The target was a sigma factor from Streptomyces.

Target sequence: MTSDEALIRTLYAEHGKALLSYATRLSGDREVAEDVVQETLIRAWRQPEAMANPAMSRRGWLLTVVRDTVIDRFRAEPARSR

Starting nanobody binder, numbered sequentially along the chain: QVQLQESGGGLVQAGGSLRLSCAASGRTDGIILVAWFRQTPGKEREFVAAIALRDGETLYADSVKGRLTISRGNAKNTVSLQMNVLKPDDTAVYYCAALSRDSGSEKHYWGQGTQVTVSS

This is the structural model for those sequences.
Amino acid sequence: MTSDEALIRTLYAEHGKALLSYATRLSGDREVAEDVVQETLIRAWRQPEAMANPAMSRRGWLLTVVRDTVIDRFRAEPARSR
Amino acid sequence: QVQLQESGGGLVQAGGSLRLSCAASGRTDGIILVAWFRQTPGKEREFVAAIALRDGETLYADSVKGRLTISRGNAKNTVSLQMNVLKPDDTAVYYCAALSRDSGSEKHYWGQGTQVTVSS
């Protein structure tokens, strides 16, 4: 298990239930919600500046990333057609 | 599979109101989320609002909170965007979008857009 995988597992253990609950309410579909939470944690891990933002709690910021991740699924351009 | 048709756009004076409608047809049973986006020339599409069809949960861009309201429409398979206290900055083409899930496959669909023009 890489250190990156261990960090993502830790974030999921601490926040996963809250993120999944919110994502499920927003999407109405458990499989979509699970995918959204996974992507949210990866995006959060890749943005350490945003996670260190003192203006917002870590959980609050992660919920904002869930919201943005759901919005991004409407993509204007299909990734495979580039 | 899914066709989206927007209506209700037009020309309106600043401070006025419009109600946009999005009607979905085709294989609509799999639609889970409907959203409105808007676009001005030279800019990327901007998220406006979304509604989850199962729970009715709504989401708004910060720029439109308190002025725009997304809801289910009165007709089957419709979603509405009530737009109040309109500003010239709200001038854009408004697109309806739908996220659908069918047999584990997620797809998204877009309408052709409806023009909203707000004059002072």

All structures and effects on binding here are computed predictions, plausible perhaps, but never measured.

The first mutant carried Arg54Ile in the binder's CDR2, where the arginine lay against target Gly28. Once this edit was in the sequence, predicted affinity was far lower. No reliable pose emerged, which suggested that a branched hydrocarbon could not replace a long, charged side chain beside this target loop.

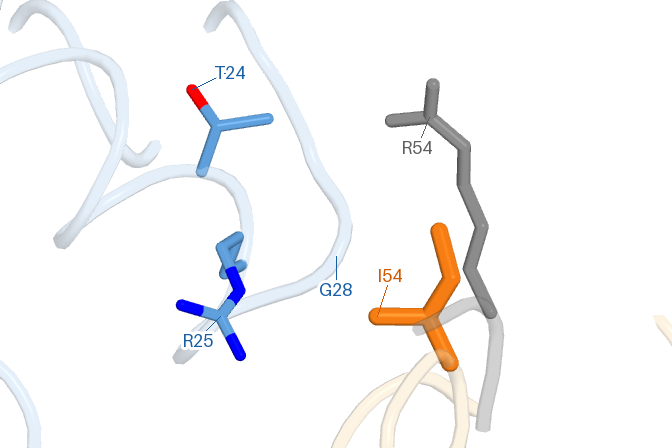
Arg54Ile near target Thr24, Arg25 and Gly28, with the old side chain in gray, the new one in orange and target residues in blue. Dashes in these pictures mark polar contacts in a single prediction; the description keeps to bonds found in a majority of the models.

Arg54Ala shortened the same Gly28-facing side chain to a methyl group. The thing to know about this edit is that it greatly weakened the modelled interaction. The binder again found no convincing placement, so the problem was probably the loss of arginine rather than the shape of isoleucine.

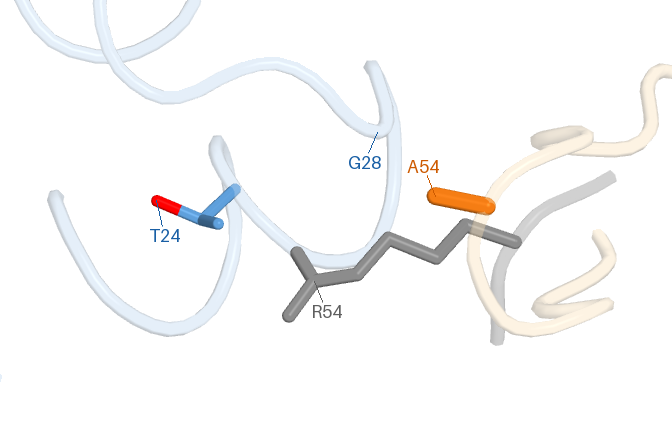
Arg54Ala near target Thr24 and Gly28.

Ala52Val + Arg54Ser changed that arginine along with a CDR2 alanine that grazed target Arg25 and Leu26. With this pair, predicted affinity fell steeply. The pose was uncertain, and since losing Arg54 could have been enough, little could be learned about valine.

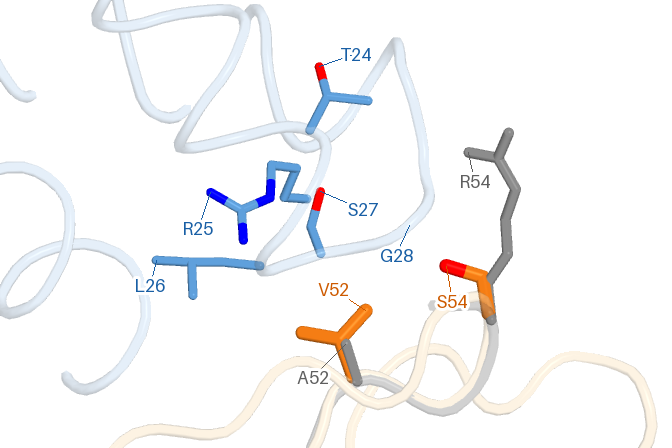
Ala52Val + Arg54Ser laid onto the earlier pose, with target Arg25, Leu26, Ser27 and Gly28.

Ile32Leu altered a CDR1 residue that rested on target Asp29 and Val32. Computed affinity was higher, and this mutant became the current lead. Leucine kept Asp29 and reached Ser27 instead of Val32. Binder Leu33 and Glu57 gained contact with target Leu26, though Glu57 stopped packing on Arg25. Moving the branch outward along the side chain may have helped the binder settle against this helix end.

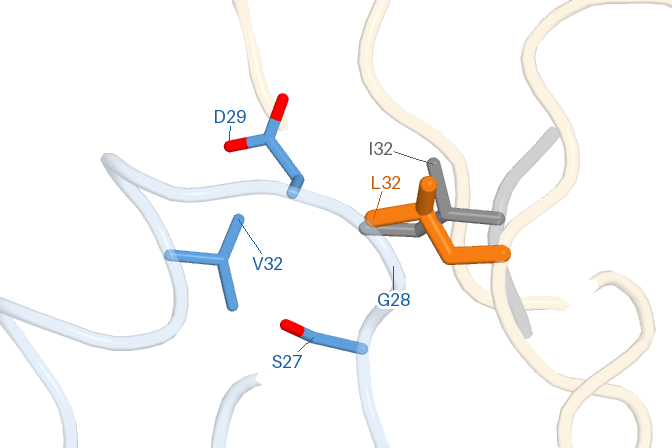
Ile32Leu with target Ser27, Gly28, Asp29 and Val32.

Glu57Tyr + Glu106Tyr replaced two binder acids. Glu57 in CDR2 had formed a salt bridge with target Arg25 and touched Leu26, while Glu106 in CDR3 had packed against and paired with target Arg73. The edits sharply weakened the predicted interaction. No dependable pose remained, plausibly because neutral tyrosines could not balance those arginines, though the blame could not be divided.

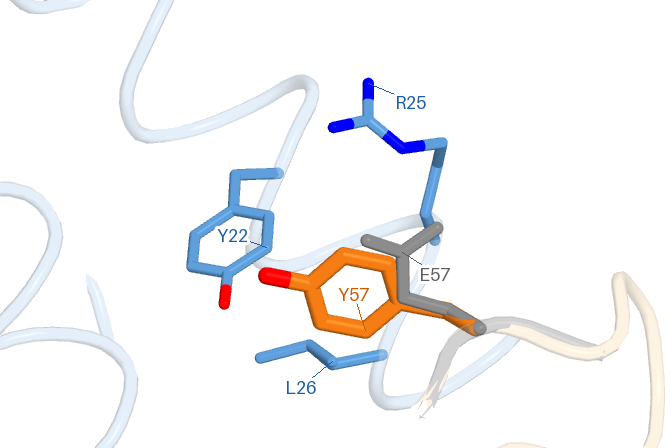
Glu57Tyr laid onto the earlier pose, with target Tyr22, Arg25 and Leu26.

Glu106Ser changed only the acid paired with target Arg73. The binder's expected affinity dropped a long way. The complex could not be modelled with confidence, suggesting that this position needed the charge or reach of glutamate, which neither serine nor tyrosine reproduced.

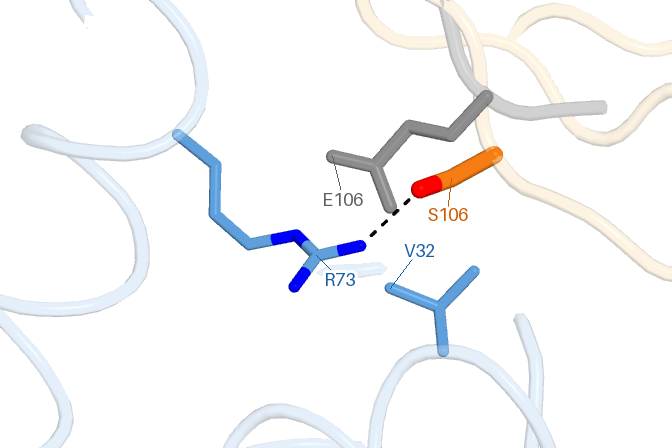
Glu106Ser with target Val32 and Arg73.

Leu59Met altered a CDR2 residue lying on target Leu26 and Arg67. With methionine in place, predicted affinity was higher, and the mutant became the current lead. It kept the same partners. Nearby, binder Leu33 took over the contact with target Ser27 from Leu32, and Leu33 and Ala52 lost target Leu26. A flexible, unbranched chain may have fitted better, but the contacts gave no clear explanation.

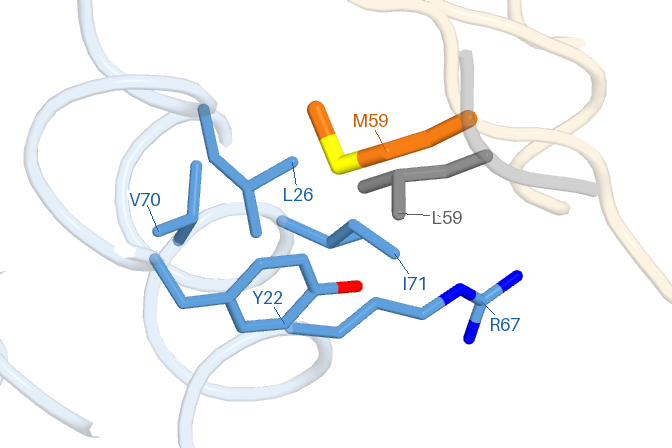
Leu59Met with target Leu26, Arg67, Val70 and Ile71.

Leu99Glu + His108Asn changed CDR3, where Leu99 had packed on target Arg73 and Phe74, and His108 had only brushed those residues and Ala76. The pair strengthened the modelled interaction and was carried into the current lead. Glu99 formed a salt bridge with Arg73, Asn108 hydrogen-bonded to that arginine's backbone, and both touched Phe74. Binder Glu106 gained target Val32 but approached the like-charged Glu31, and binder Leu33 lost Ser27. The polar contacts plausibly helped, although neither edit could be credited alone.

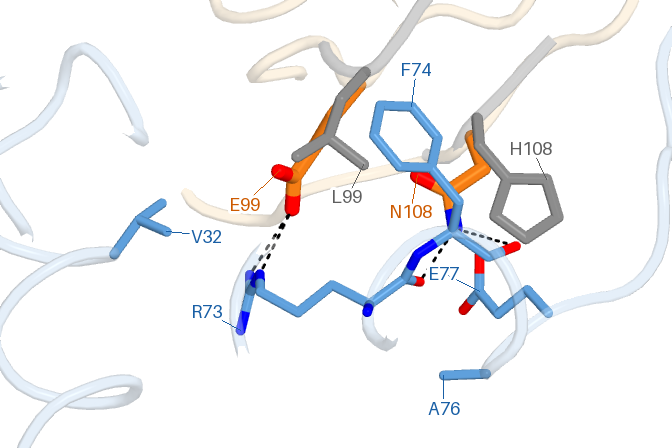
Leu99Glu + His108Asn with target Arg73, Phe74 and Ala76.

Glu57Ala + Ala97Leu removed the acid that met target Arg25 and Leu26, and enlarged a CDR3 alanine against target Phe74. Predicted affinity fell heavily. There was no trustworthy pose, and either the missing salt bridge or crowding at Phe74 could have been responsible.

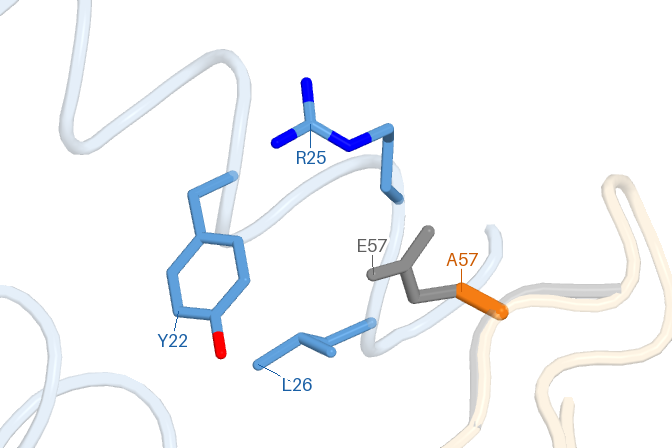
Glu57Ala laid onto the earlier pose, with target Tyr22, Arg25 and Leu26.

Glu57Trp changed that same partner of target Arg25 and Leu26 by itself. Once it was in the sequence, computed affinity was lower. Tryptophan still packed on both residues but could not form the salt bridge, so packing apparently made up only partly for the lost charge.

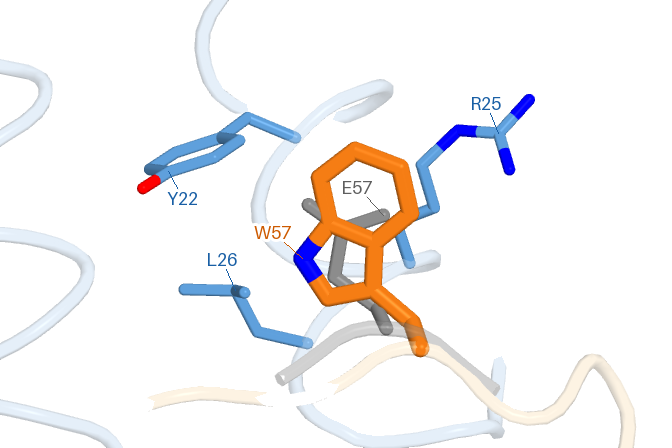
Glu57Trp with target Tyr22, Arg25 and Leu26.

Leu32Gln + Tyr109Arg replaced the CDR1 leucine on target Asp29 and a CDR3 tyrosine with no stable target contact. Together they greatly weakened the predicted interaction. No credible pose was left to show whether the polar glutamine, the loss of tyrosine or both were at fault.

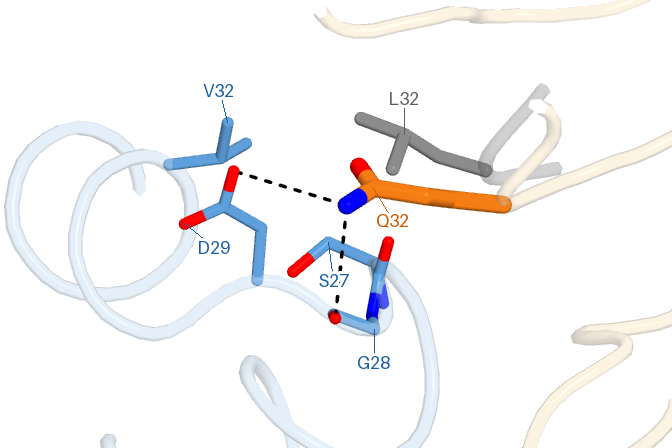
Leu32Gln with target Ser27, Gly28, Asp29 and Val32.

Tyr109Leu changed only that noncontacting tyrosine. Modelled affinity fell a long way. Leucine made no lasting contact either, but the pose shifted: binder Phe37 met target Arg75, binder Arg45 lost its backbone hydrogen bond to Arg75, and binder Glu106 left target Val32 and Glu31. Direct contacts could not explain the result. Tyr109 may have supported the shape of CDR3, which would also fit the previous mutant.

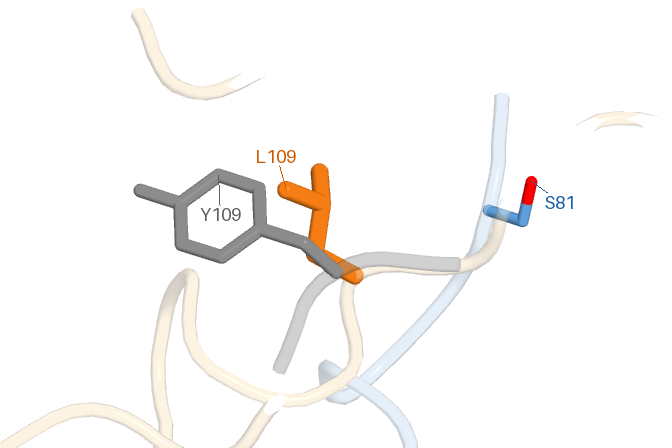
Tyr109Leu with target Ser81.

Leu33Ile + Asp55Thr altered a CDR1 leucine on target Phe74 and a CDR2 aspartate that scarcely reached target Arg25. With both in the sequence, predicted affinity was higher, giving a new current lead. Ile33 kept Phe74 and added Ser27, while Thr55 packed on Arg25 and hydrogen-bonded to its backbone. Binder Ala52 also gained Ser27, binder Arg45 lost its bond to target Arg75, and binder Glu106 moved clear of target Glu31. A closer fit at the helix end seemed a likely cause, though the edits were not separated.

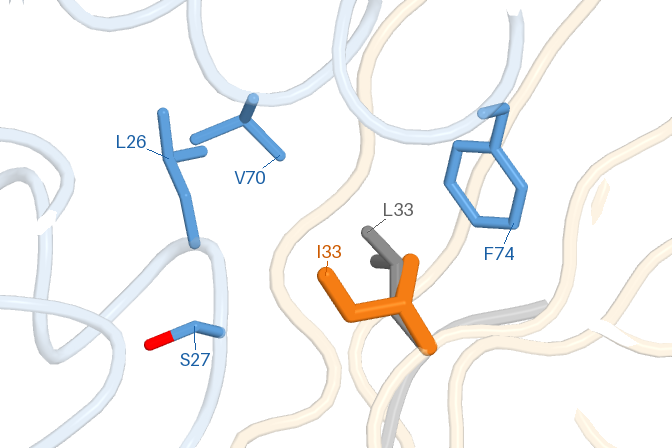
Leu33Ile with target Leu26, Ser27, Val70 and Phe74.

Glu99Val replaced the CDR3 acid that paired with target Arg73 and touched Phe74. It left the computed interaction about the same, and the current lead was kept. Valine packed on both residues, binder Asn108 and Trp110 gained hydrogen bonds to the backbones of target Ala76 and Phe74 respectively, and binder Glu106 lost Val32. The salt bridge from position 99 thus appeared dispensable, perhaps offset by these new contacts.

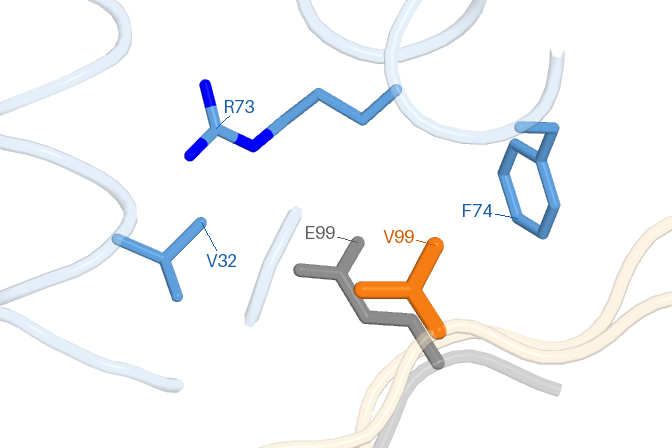
Glu99Val with target Val32, Arg73 and Phe74.

Ile33Trp + Met59Trp enlarged two binder residues, the first on target Ser27 and Phe74, the second on target Leu26, Arg67 and Val70. Expected affinity fell. Trp33 added Leu26, Val32 and Val70, Trp59 exchanged Leu26 for Ile71, and the pose moved. Binder Glu57 gained target Tyr22, but binder Leu32 and Arg54 lost their contacts with Asp29, and Ala52 lost Ser27. The added bulk probably pushed the binder off the target loop, outweighing the extra packing.

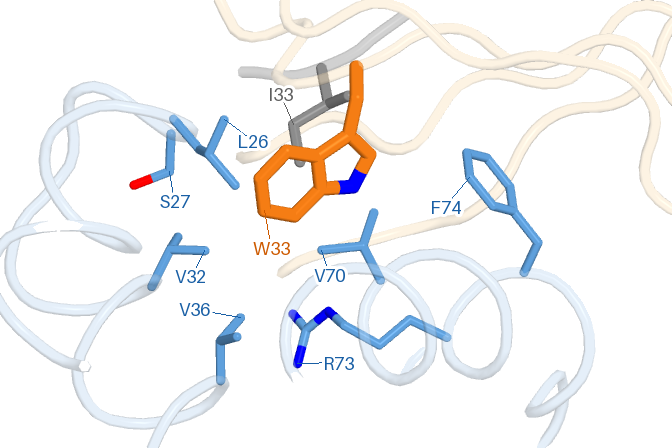
Ile33Trp with target Leu26, Ser27, Val32, Val70 and Phe74.

Ala52Lys + Glu57Asp lengthened the CDR2 alanine on target Leu26 and Ser27, and shortened the acid paired with target Arg25. Predicted affinity was far lower, with no settled pose. Lysine may have been too large or too positive near Arg25, or aspartate too short to reach it.

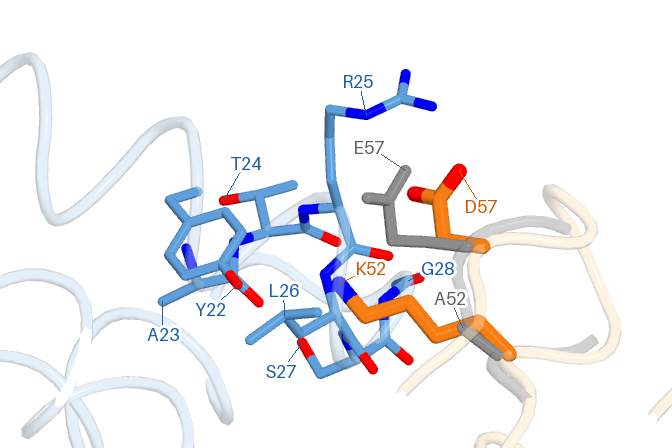
Ala52Lys + Glu57Asp laid onto the earlier pose, with target Arg25, Leu26 and Ser27.

Ile33Leu + Ala52Arg restored the original leucine at the binder position touching target Ser27 and Phe74, and replaced the alanine on Leu26 and Ser27. The pair severely weakened the modelled interaction, and no reliable pose was found. Earlier leads had tolerated Leu33, so suspicion fell on arginine. Crowding would fit valine, lysine and arginine at position 52, although none was tried alone.

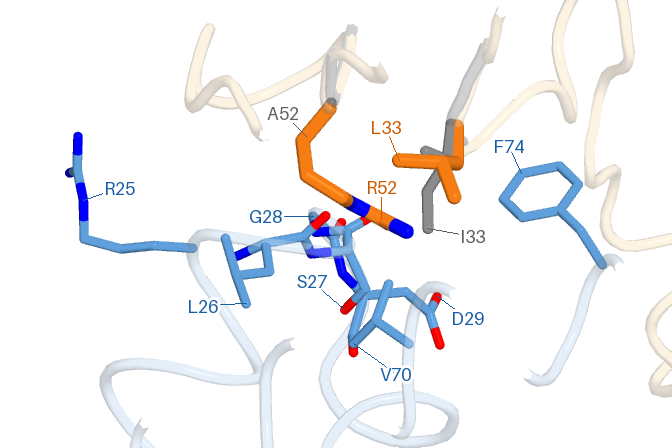
Ile33Leu + Ala52Arg laid onto the earlier pose, with target Arg25, Leu26, Ser27 and Phe74.

Ala98Thr changed a CDR3 residue that only skimmed target Phe74. Predicted affinity held about steady, and the current lead stayed. Threonine was equally peripheral, which probably explained the tolerance, and binder Glu106 drew near target Glu31 without evident cost.

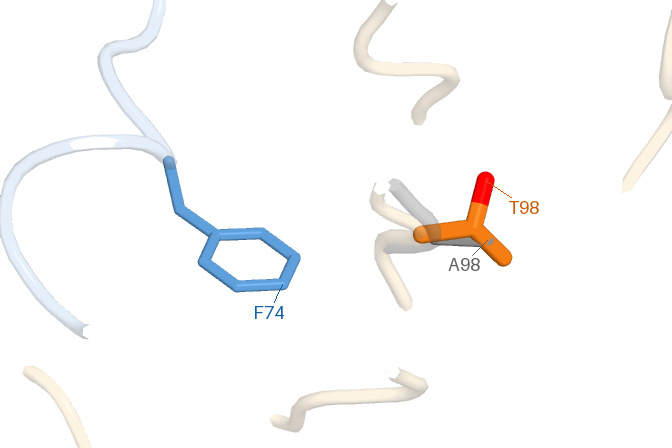
Ala98Thr with target Phe74.

The best design overall carried Ile32Leu + Leu33Ile + Asp55Thr + Leu59Met + Leu99Glu + His108Asn. It had a confidently modelled interface and was predicted to bind far better than the starting nanobody.

Final sequence: QVQLQESGGGLVQAGGSLRLSCAASGRTDGILIVAWFRQTPGKEREFVAAIALRTGETMYADSVKGRLTISRGNAKNTVSLQMNVLKPDDTAVYYCAAESRDSGSEKNYWGQGTQVTVSS

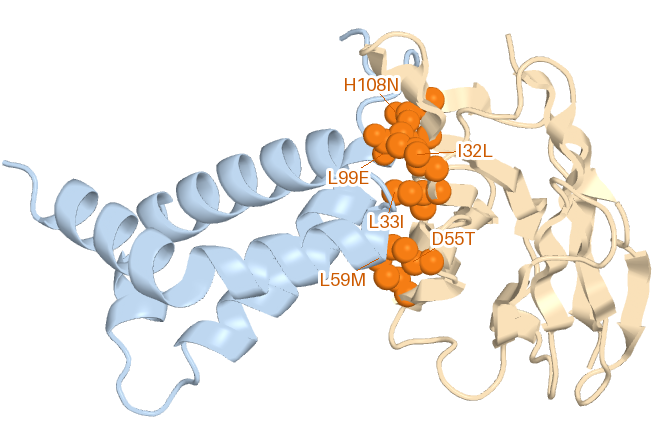
The whole final complex, with the target in pale blue, the binder in pale orange and side chains that differ from the start as orange spheres.

The predictions favored a nonpolar center bordered by matched charges. Target Phe74 was cradled by binder Ile33, Ala35, Phe37, Ala97 and Trp110, while binder Phe47 covered target Ile71 and a flexible Met59 lay across target Leu26, Arg67 and Val70. Around the target's Arg25 to Asp29 stretch, the preferred binder had leucine at 32, a small alanine at 52 and a hydrogen-bonding threonine at 55.

Among the charges, the clearest predicted needs were binder Arg54, which bonded to the Gly28 backbone and paired with target Asp29, and binder Glu57 and Glu106, facing target Arg25 and Arg73. Binder Arg101 also paired with target Asp29 and Glu31, and Arg45 with Glu77, though neither was varied. Binder Asn108 offered a hydrogen bond to the Arg73 backbone, position 99 accepted glutamate or valine, and 98 accepted alanine or threonine.

The predictions argued against neutralizing positions 54, 57 or 106 and, less directly, against enlarging 52 or placing tryptophans at both 33 and 59. They also favored keeping Tyr109, which mattered despite having no steady contact with the target.